How does a small helical protein hold on to a site where greasy side chains lie right beside positively charged ones? Nonpolar groups favor being covered, while arginines favor water or an acidic partner, and a binder has to accommodate both within a short distance. That was the problem posed by this target, a thioesterase from Bacteroidales, whose sequence here may be one domain of the protein. All the structures and binding effects I describe were predicted by computation, and none was measured in an experiment.

The target sequence was: MKKIKNPWLHEPGYNCICCGPENPVGLHLEFWEDGEDVLTKWTPTQNYQGWIDTLHGGIQSMLLDEVAGWVVTRKLQTTGVTSSMEVKYLKPVSTRDKELVIRARLTRQMRNVAFIEGEIYNSNGEVCTKATLVYFCASKQKAEEMGFRGCELEEGAK

The starting design, a minibinder of 86 residues, was: GDDEKAGLVIYHAVDVAERSREEGSSDDEVLRRLLHDVRRAGITAEETARTLKEVAEDHAEEDDDMMRELRRAYRLVRRYLRENGQ

Structure prediction before any mutation:
């Protein structure tokens, strides 16, 4: 499992709610590549509840969307926009959970359309939430025009 | 541009294919839904067939349910184009 370098750290205006390291209300997520999977780990707090001690479904969707976007960035070496996402909430996720693992992978690519699957695992290793996502990918030229310079793994990471 | 249209064709064709797998859609229903959706996006039946042909060629080695439905959609659009010989 190797850590993924964030290609946007010095891009003017970058302040993502999920992965922006300087966003004062952000989750400050970091990402790893594990074979076909891209993953992040996150420990929720009570600030993210929907119902008492229960992680808001919208936050779960946001986590899945973010990891899926990093699949496009890392595996397809471009940027993209979410076209659609279907989320299935299988088990409640506790805001008291010690560490969630969010995983996603590319299942298929057709021209500039990427199909992605993802899951949220609780600290007991149970799948709590699943998503399928469709992304429209930018051409390499368009991504370069937006400031993308490639998404690499960190050297010597783990 | 051409990439935007291709992406929209693929999006709508996969959506129709998934619905067909769940419901067992007839040929007429598949064709009608697909052409309705792509035409609302400004995409012609000819452009739709071109994209679906390219997808079928790019994925010729795959024979799962989704690819079978996409090839079905391609054949239906191609037949429609022949029958409406414009």
């Amino acid at each position: 499992m190797k850590k993924i370098k964030n290609p946007w750290l010095h891009e003017p205006g970058y302040n993502c709610i999920c992965c922006g390291p300087e966003n004062p209300v952000g989750l400050h997520l970091e990402f790893w590549e594990d074979g076909e999977d891209v993953l992040t780990k996150w420990t929720p707090t009570q600030n993210y509840q929907g119902w008492i001690d229960t992680l808001h479904g919208g936050i779960q969707s946001m986590l899945l969307d973010e990891v899926a976007g990093w699949v496009v960035t890392r595996k397809l070496q471009t940027t993209g926009v979410t076209s659609s996402m279907e989320v299935k909430y299988l088990k409640p996720v506790s805001t008291r959970d010690k560490e969630l693992v969010i995983r996603a992978r590319l299942t298929r690519q057709m021209r500039n359309v990427a199909f992605i699957e993802g899951e949220i695992y609780n600290s007991n290793g149970e799948v709590c939430t699943k998503a399928t996502l469709v992304y429209f990918c930018a051409s390499k030229q368009k991504a370069e025009e937006m400031g993308f310079r490639g998404c690499e793994l960190e050297e010597g990471a783990k | 541009g051409d990439d935007e249209k291709a992406g929209l064709v693929i999006y709508h064709a996969v959506d129709v294919a998934e619905r067909s797998r769940e419901e067992g859609s007839s040929d007429d229903e598949v064709l009608r839904r697909l052409l309705h959706d792509v035409r609302r996006a400004g995409i012609t039946a000819e452009e739709t067939a071109r994209t679906l042909k390219e997808v079928a060629e790019d994925h010729a080695e795959e024979d799962d349910d989704m690819m079978r439905e996409l090839r079905r959609a391609y054949r239906l659009v191609r037949r429609y184009l022949r029958e409406n010989g414009q």

The site was built mostly from strands. There the target presented nonpolar M110, V113, F115, V134 and F136, polar S83, S84 and Q109, and charged R108, while a loop supplied R111 and N112. The binder laid L8, I10, Y11 and V14 of helix 1 against the nonpolar patch, and approached the target's M110 with V55, H59 and L70. Its D3 and E54 paired with the target's R111, and its E62 and D64 with R108. A script chose the edits, and each was made on the best design so far, which I will call the parent.

The first trial was D64Y, in the binder's loop between helices 3 and 4, where the aspartate formed a salt bridge with the target's R108. The edit was predicted to be deleterious, and the parent was kept. Tyrosine only grazed R108 and M110 of the target. It seems that a charge pair had been given up for a ring that found little to rest against.

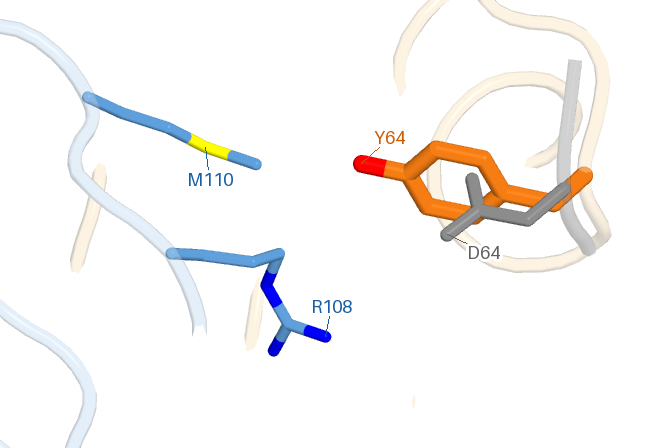
D64Y is shown beside target R108 and M110, with the old side chain in gray, the new one in orange and the target's residues in blue. Dashes in these pictures mark polar contacts in a single prediction; a bond that most other predictions lack is treated as absent in the text.

In the same loop, E62D shortened the binder's other acidic partner for target R108 by one methylene. Predicted affinity stayed about level, so the edit was left behind. Aspartate made no lasting contact with the target, and the binder's D3 also lost its salt bridge to R111. Meanwhile the binder's Y11 reached target V134, and its M66 settled against R108. Those gains may have offset the losses, or the bridge from position 62 may have been worth little while D64 remained.

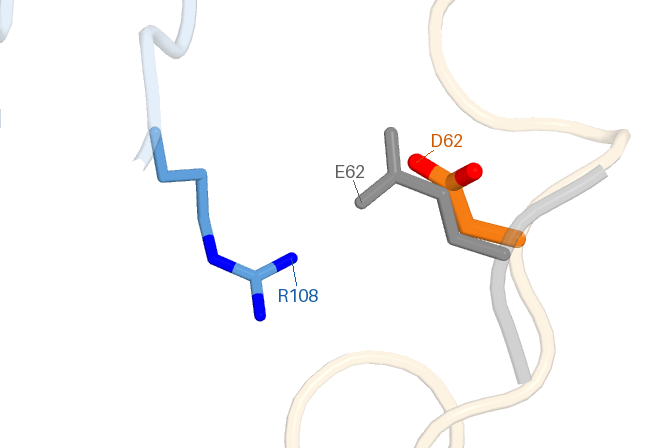
The edit E62D is shown with target R108.

Next came I10W in helix 1. The isoleucine nestled among the target's M110, R111, V113 and F115. Predicted affinity fell steeply, and the edit was dropped. The binder could no longer be placed on the target with confidence, so there were no trustworthy new contacts to inspect. My inference is that an indole was too large for a space that fitted a compact, branched side chain.

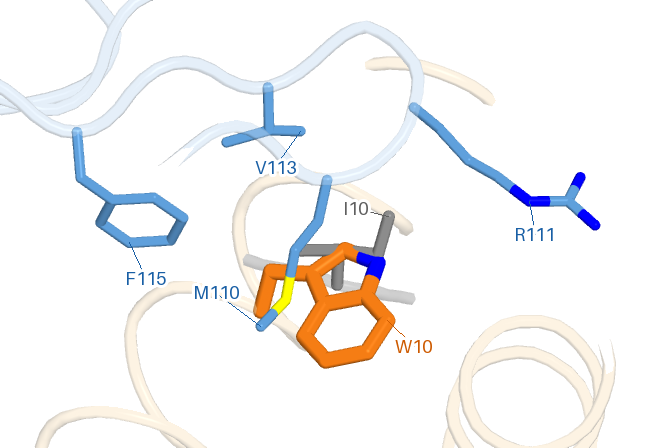
I10W is shown among target M110, R111, V113 and F115.

H59L, in helix 3, replaced a histidine that hydrogen-bonded to the backbone of target Q109 and leaned on M110. This was predicted to be neutral, and histidine stayed. Leucine preserved the contact with M110, but its side chain cannot form a hydrogen bond. Perhaps that bond had added little, since a polar group must give up bonds to water in order to make one across an interface.

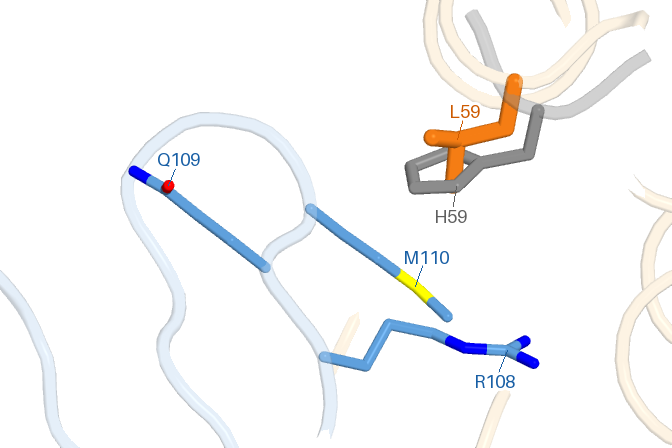
H59L is shown with target R108, Q109 and M110.

In helix 4, M67L altered a methionine that only brushed the target's R108 and M110. The modelled interface neither improved nor deteriorated appreciably, and the parent stood. Leucine brushed the same residues. Elsewhere, the binder's Y11 and M66 gained contacts with target V134 and R108, while its V55 and H59 drew away from M110 and its D3 released R111. Leucine was apparently an adequate substitute, being nonpolar and similar in size.

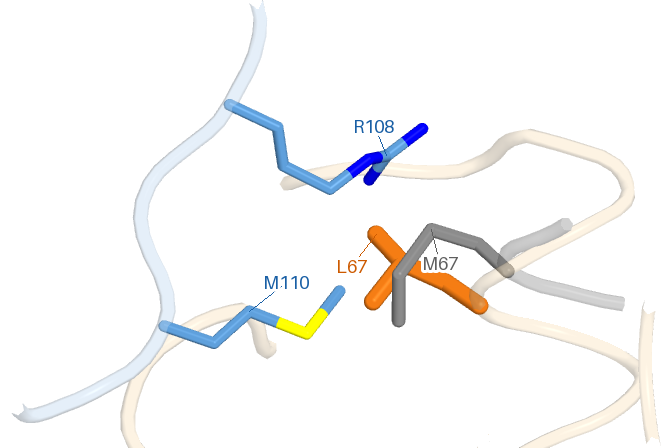
M67L is shown near target R108 and M110.

The trial of E54L put a hydrocarbon side chain in helix 3, where glutamate had formed a salt bridge with the target's R111. It was predicted to boost binding, and this design became the parent. Leucine lay against R111, and the binder's D58 now supplied a salt bridge to that arginine, although the one from D3 was lost. The binder's Y11 also reached target V134, and its V14 reached M110.

Remember that arginine has a hydrocarbon stem beneath its charged tip. A plausible reading is that leucine covered the stem while D58 satisfied the charge, with the closer seating of helix 1 perhaps contributing too.

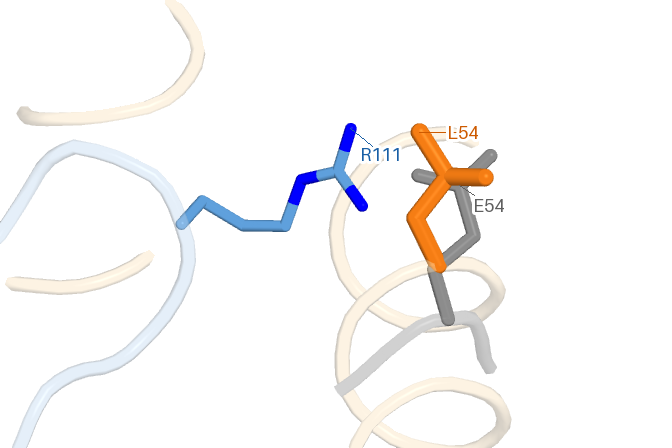
E54L is shown next to target R111.

On that new parent, G7N added a side chain to helix 1, where glycine had made only glancing contact with the target's N112, V113 and F136. The modelled interface improved, and N7 was carried forward alongside L54. Asparagine rested against V113 and F136. The binder's M66 also met target R108, while its D3 lost a hydrogen bond to the backbone of N112. No hydrogen bond from asparagine to the target appeared, so the benefit probably came from filling a gap. Replacing flexible glycine may also have steadied the helix.

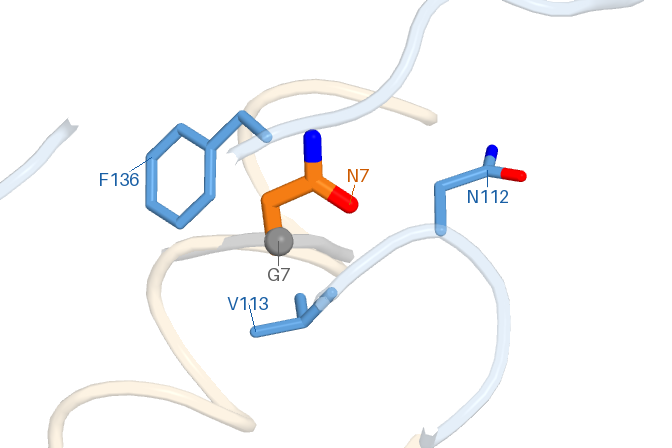
G7N is shown with target N112, V113 and F136.

M66L then changed the helix 4 methionine that lay against target R108. Predicted binding was essentially unchanged, and the edit was not retained. Leucine touched both R108 and M110, but the binder's V55 lost its own contact with M110. Coverage of the target's methionine seems simply to have passed from one residue to another.

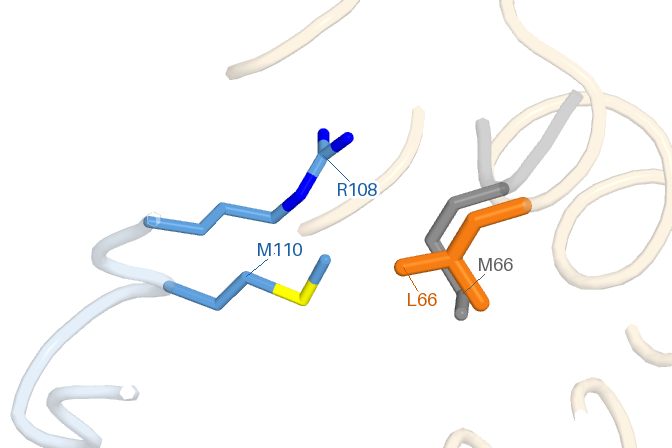
M66L is shown beside target R108 and M110.

Farther along helix 4, R78D reversed the charge of a binder residue that had no persistent contact with the target. The edit was predicted to be neutral and was set aside. Aspartate was equally out of touch. An extra negative charge might seem attractive opposite arginines, but it was probably too distant to matter.

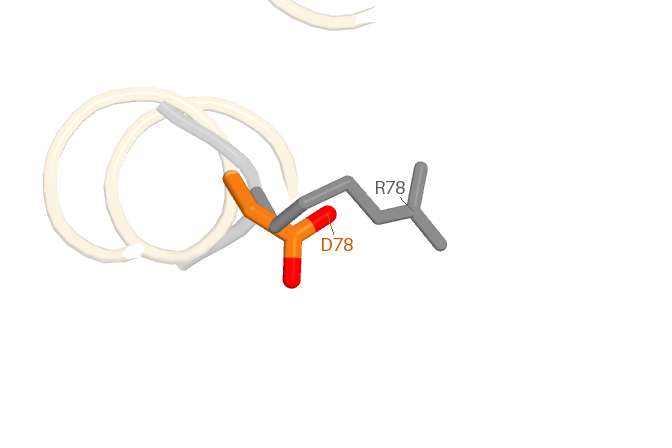
R78D is shown, with no target residue close enough to be drawn.

S20A removed a hydroxyl from a helix 1 position that did not engage the target. The design was predicted to bind about as well as the parent, which was kept. Alanine did not engage the target either. It generally favors helices more than serine does, but any such advantage made no evident difference here.

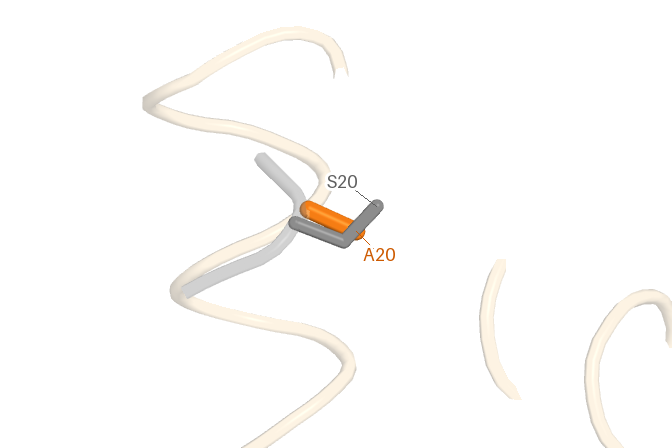
S20A is shown, with no target residue near enough to appear.

With V55M, a longer and more flexible side chain replaced the helix 3 valine that sat against the target's M110 and R111. This was predicted to diminish binding, so valine remained. Methionine merely skimmed M110 and no longer met R111. Although larger, it made less contact, which suggests that the short, branched shape of valine suited this spot better.

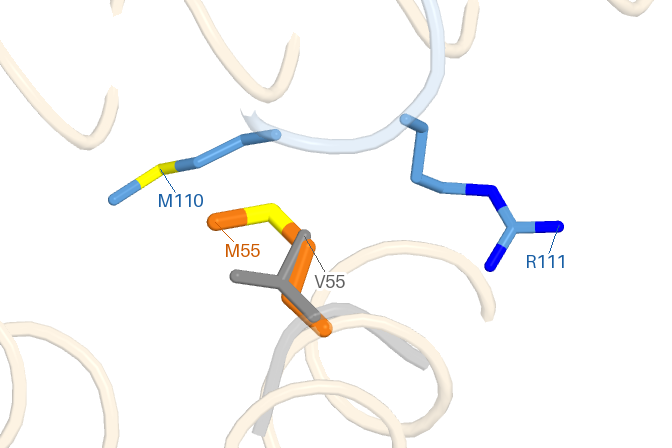
V55M is shown with target M110 and R111.

E46S removed an acidic side chain from a part of helix 3 that lacked any regular contact with the target. Predicted affinity hardly moved, and the parent was unchanged. Serine likewise stayed clear of the target, presumably leaving the interface indifferent to the swap.

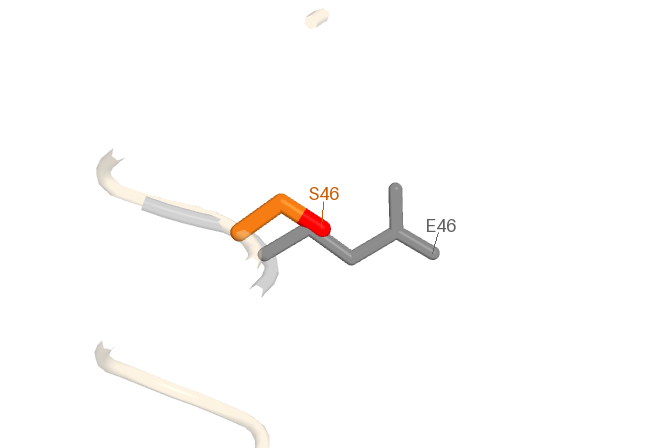
E46S is shown, with no target residue within drawing distance.

D64Q returned to the binder's loop aspartate that paired with target R108, this time substituting a neutral amide. The design was predicted to bind worse and was discarded. Glutamine found no stable contact, and the neighboring E62 lost its bridge to R108 as well. The binder's E18 took up a salt bridge with that arginine, and its H59 touched M110 and hydrogen-bonded to the backbone of R111, but these evidently did not compensate. Since tyrosine and glutamine both fell short, the likeliest explanation is that position 64 needed its negative charge, though aspartate may also have helped shape the loop.

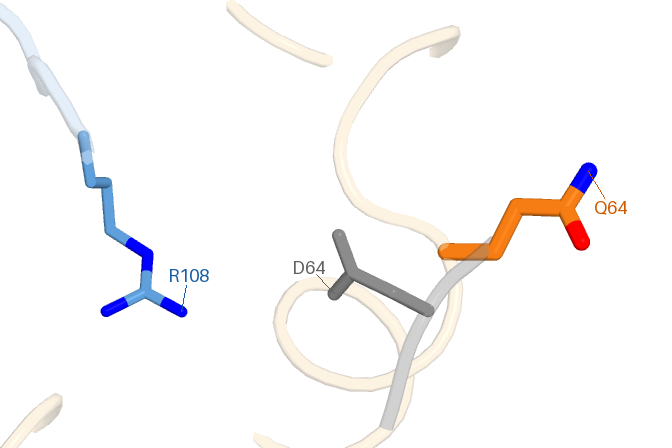
D64Q is shown near target R108.

Y11W enlarged the helix 1 aromatic that lay across the target's S84, V134 and F136. The modelled interface was about as good as before, and tyrosine was kept. Tryptophan maintained those contacts and added hydrogen bonds to target S83 and S84, while the binder's M66 slipped off R108. There was apparently room for an indole here, unlike at position 10. The added bonds brought no net gain, possibly because they replaced bonds to water.

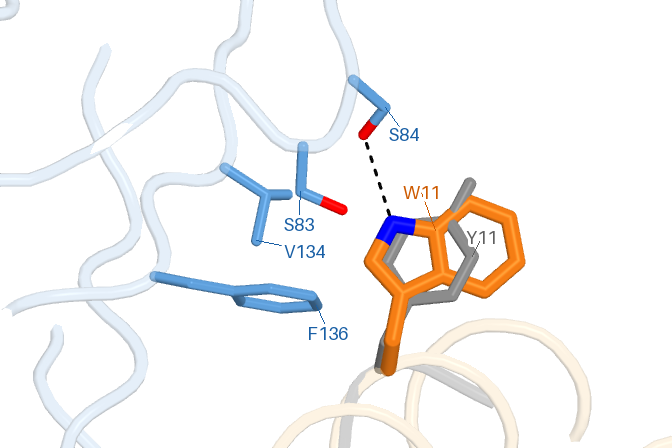
Y11W is shown with target S83, S84, V134 and F136.

E62W placed that same large ring in the binder's loop, in place of the glutamate bridging to target R108. Predicted affinity fell, and the edit was rejected. Tryptophan leaned on R108, but the salt bridge was gone and the binder's V55 lost touch with M110. Recall that aspartate had also lost this bridge, on an earlier parent, without a clear penalty. The missing bridge alone is therefore an unconvincing explanation, and the bulk of the ring or the removal of negative charge from the loop more likely mattered.

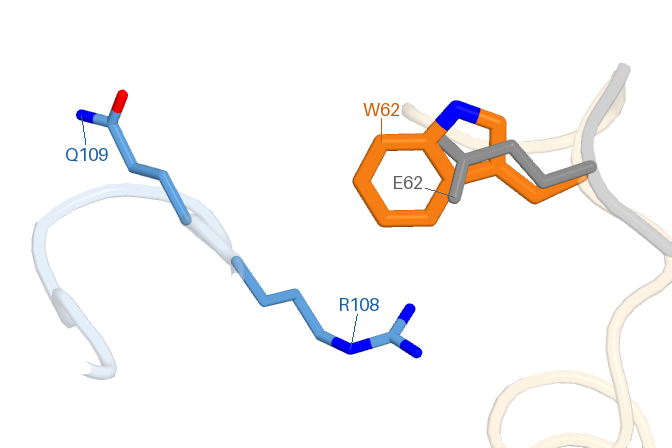
E62W is shown beside target R108 and Q109.

M67A cut back the helix 4 methionine that lightly touched the target's R108 and M110. The modelled interface deteriorated, and methionine stayed. Alanine had no sustained contact with the target, and the binder also lost the contact of V55 with M110 and the bridge from E62 to R108. Because leucine had been tolerated and alanine was not, I suspect that nonpolar bulk at position 67 supported the neighboring helix and loop.

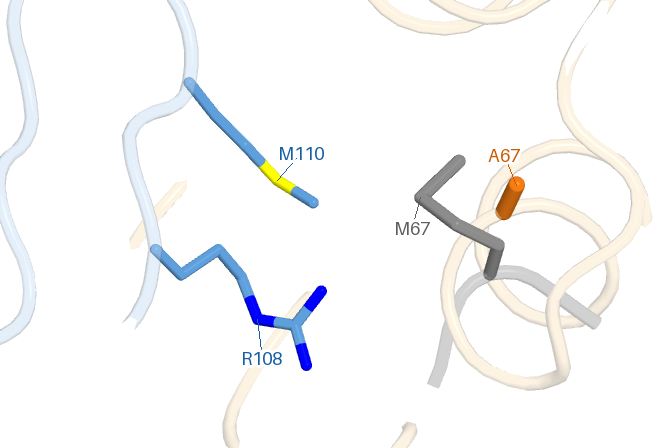
M67A is shown with target R108 and M110.

The best design overall was thus the starting sequence with E54L and G7N. It was predicted to bind far better than the start, and its interface was modelled with confidence.

Its sequence was: GDDEKANLVIYHAVDVAERSREEGSSDDEVLRRLLHDVRRAGITAEETARTLKLVAEDHAEEDDDMMRELRRAYRLVRRYLRENGQ

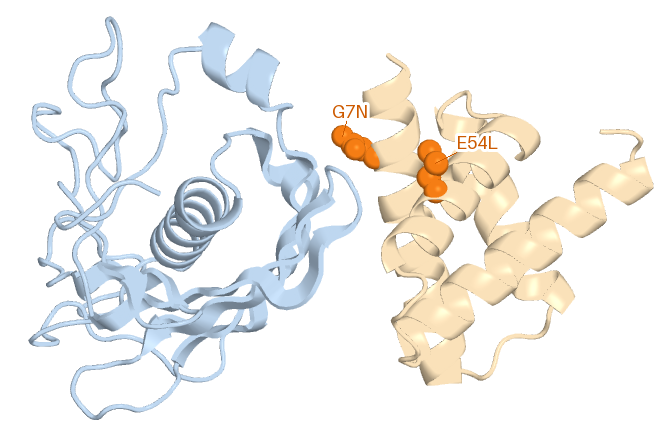
The whole final complex is shown with the target in pale blue, the binder in pale orange and the side chains changed by G7N and E54L as orange spheres.

So what does this target want from a binder? The predictions favored a helix 1 that fitted closely over the target's nonpolar patch, with asparagine rather than glycine at position 7, compact isoleucine at 10, and either tyrosine or tryptophan at 11. The binder's L8 and V14 completed that face and L70 covered target M110, although none of these was varied. Around the target's M110 and R111, the predictions favored valine at 55 and leucine at 54, with D58 nearby to pair with the arginine. Opposite target R108, they favored aspartate at 64, an acid of either length at 62, and methionine or leucine at 66 and 67. Position 59 accepted histidine or leucine, and the edits away from the interface made little difference.

The changes to avoid, by these predictions, were tryptophan at 10 above all, followed by tryptophan at 62, methionine at 55, loss of the charge at 64 and loss of bulk at 67. The modelled site favored snug nonpolar contact, even along an arginine, with acidic partners kept within reach of the charges.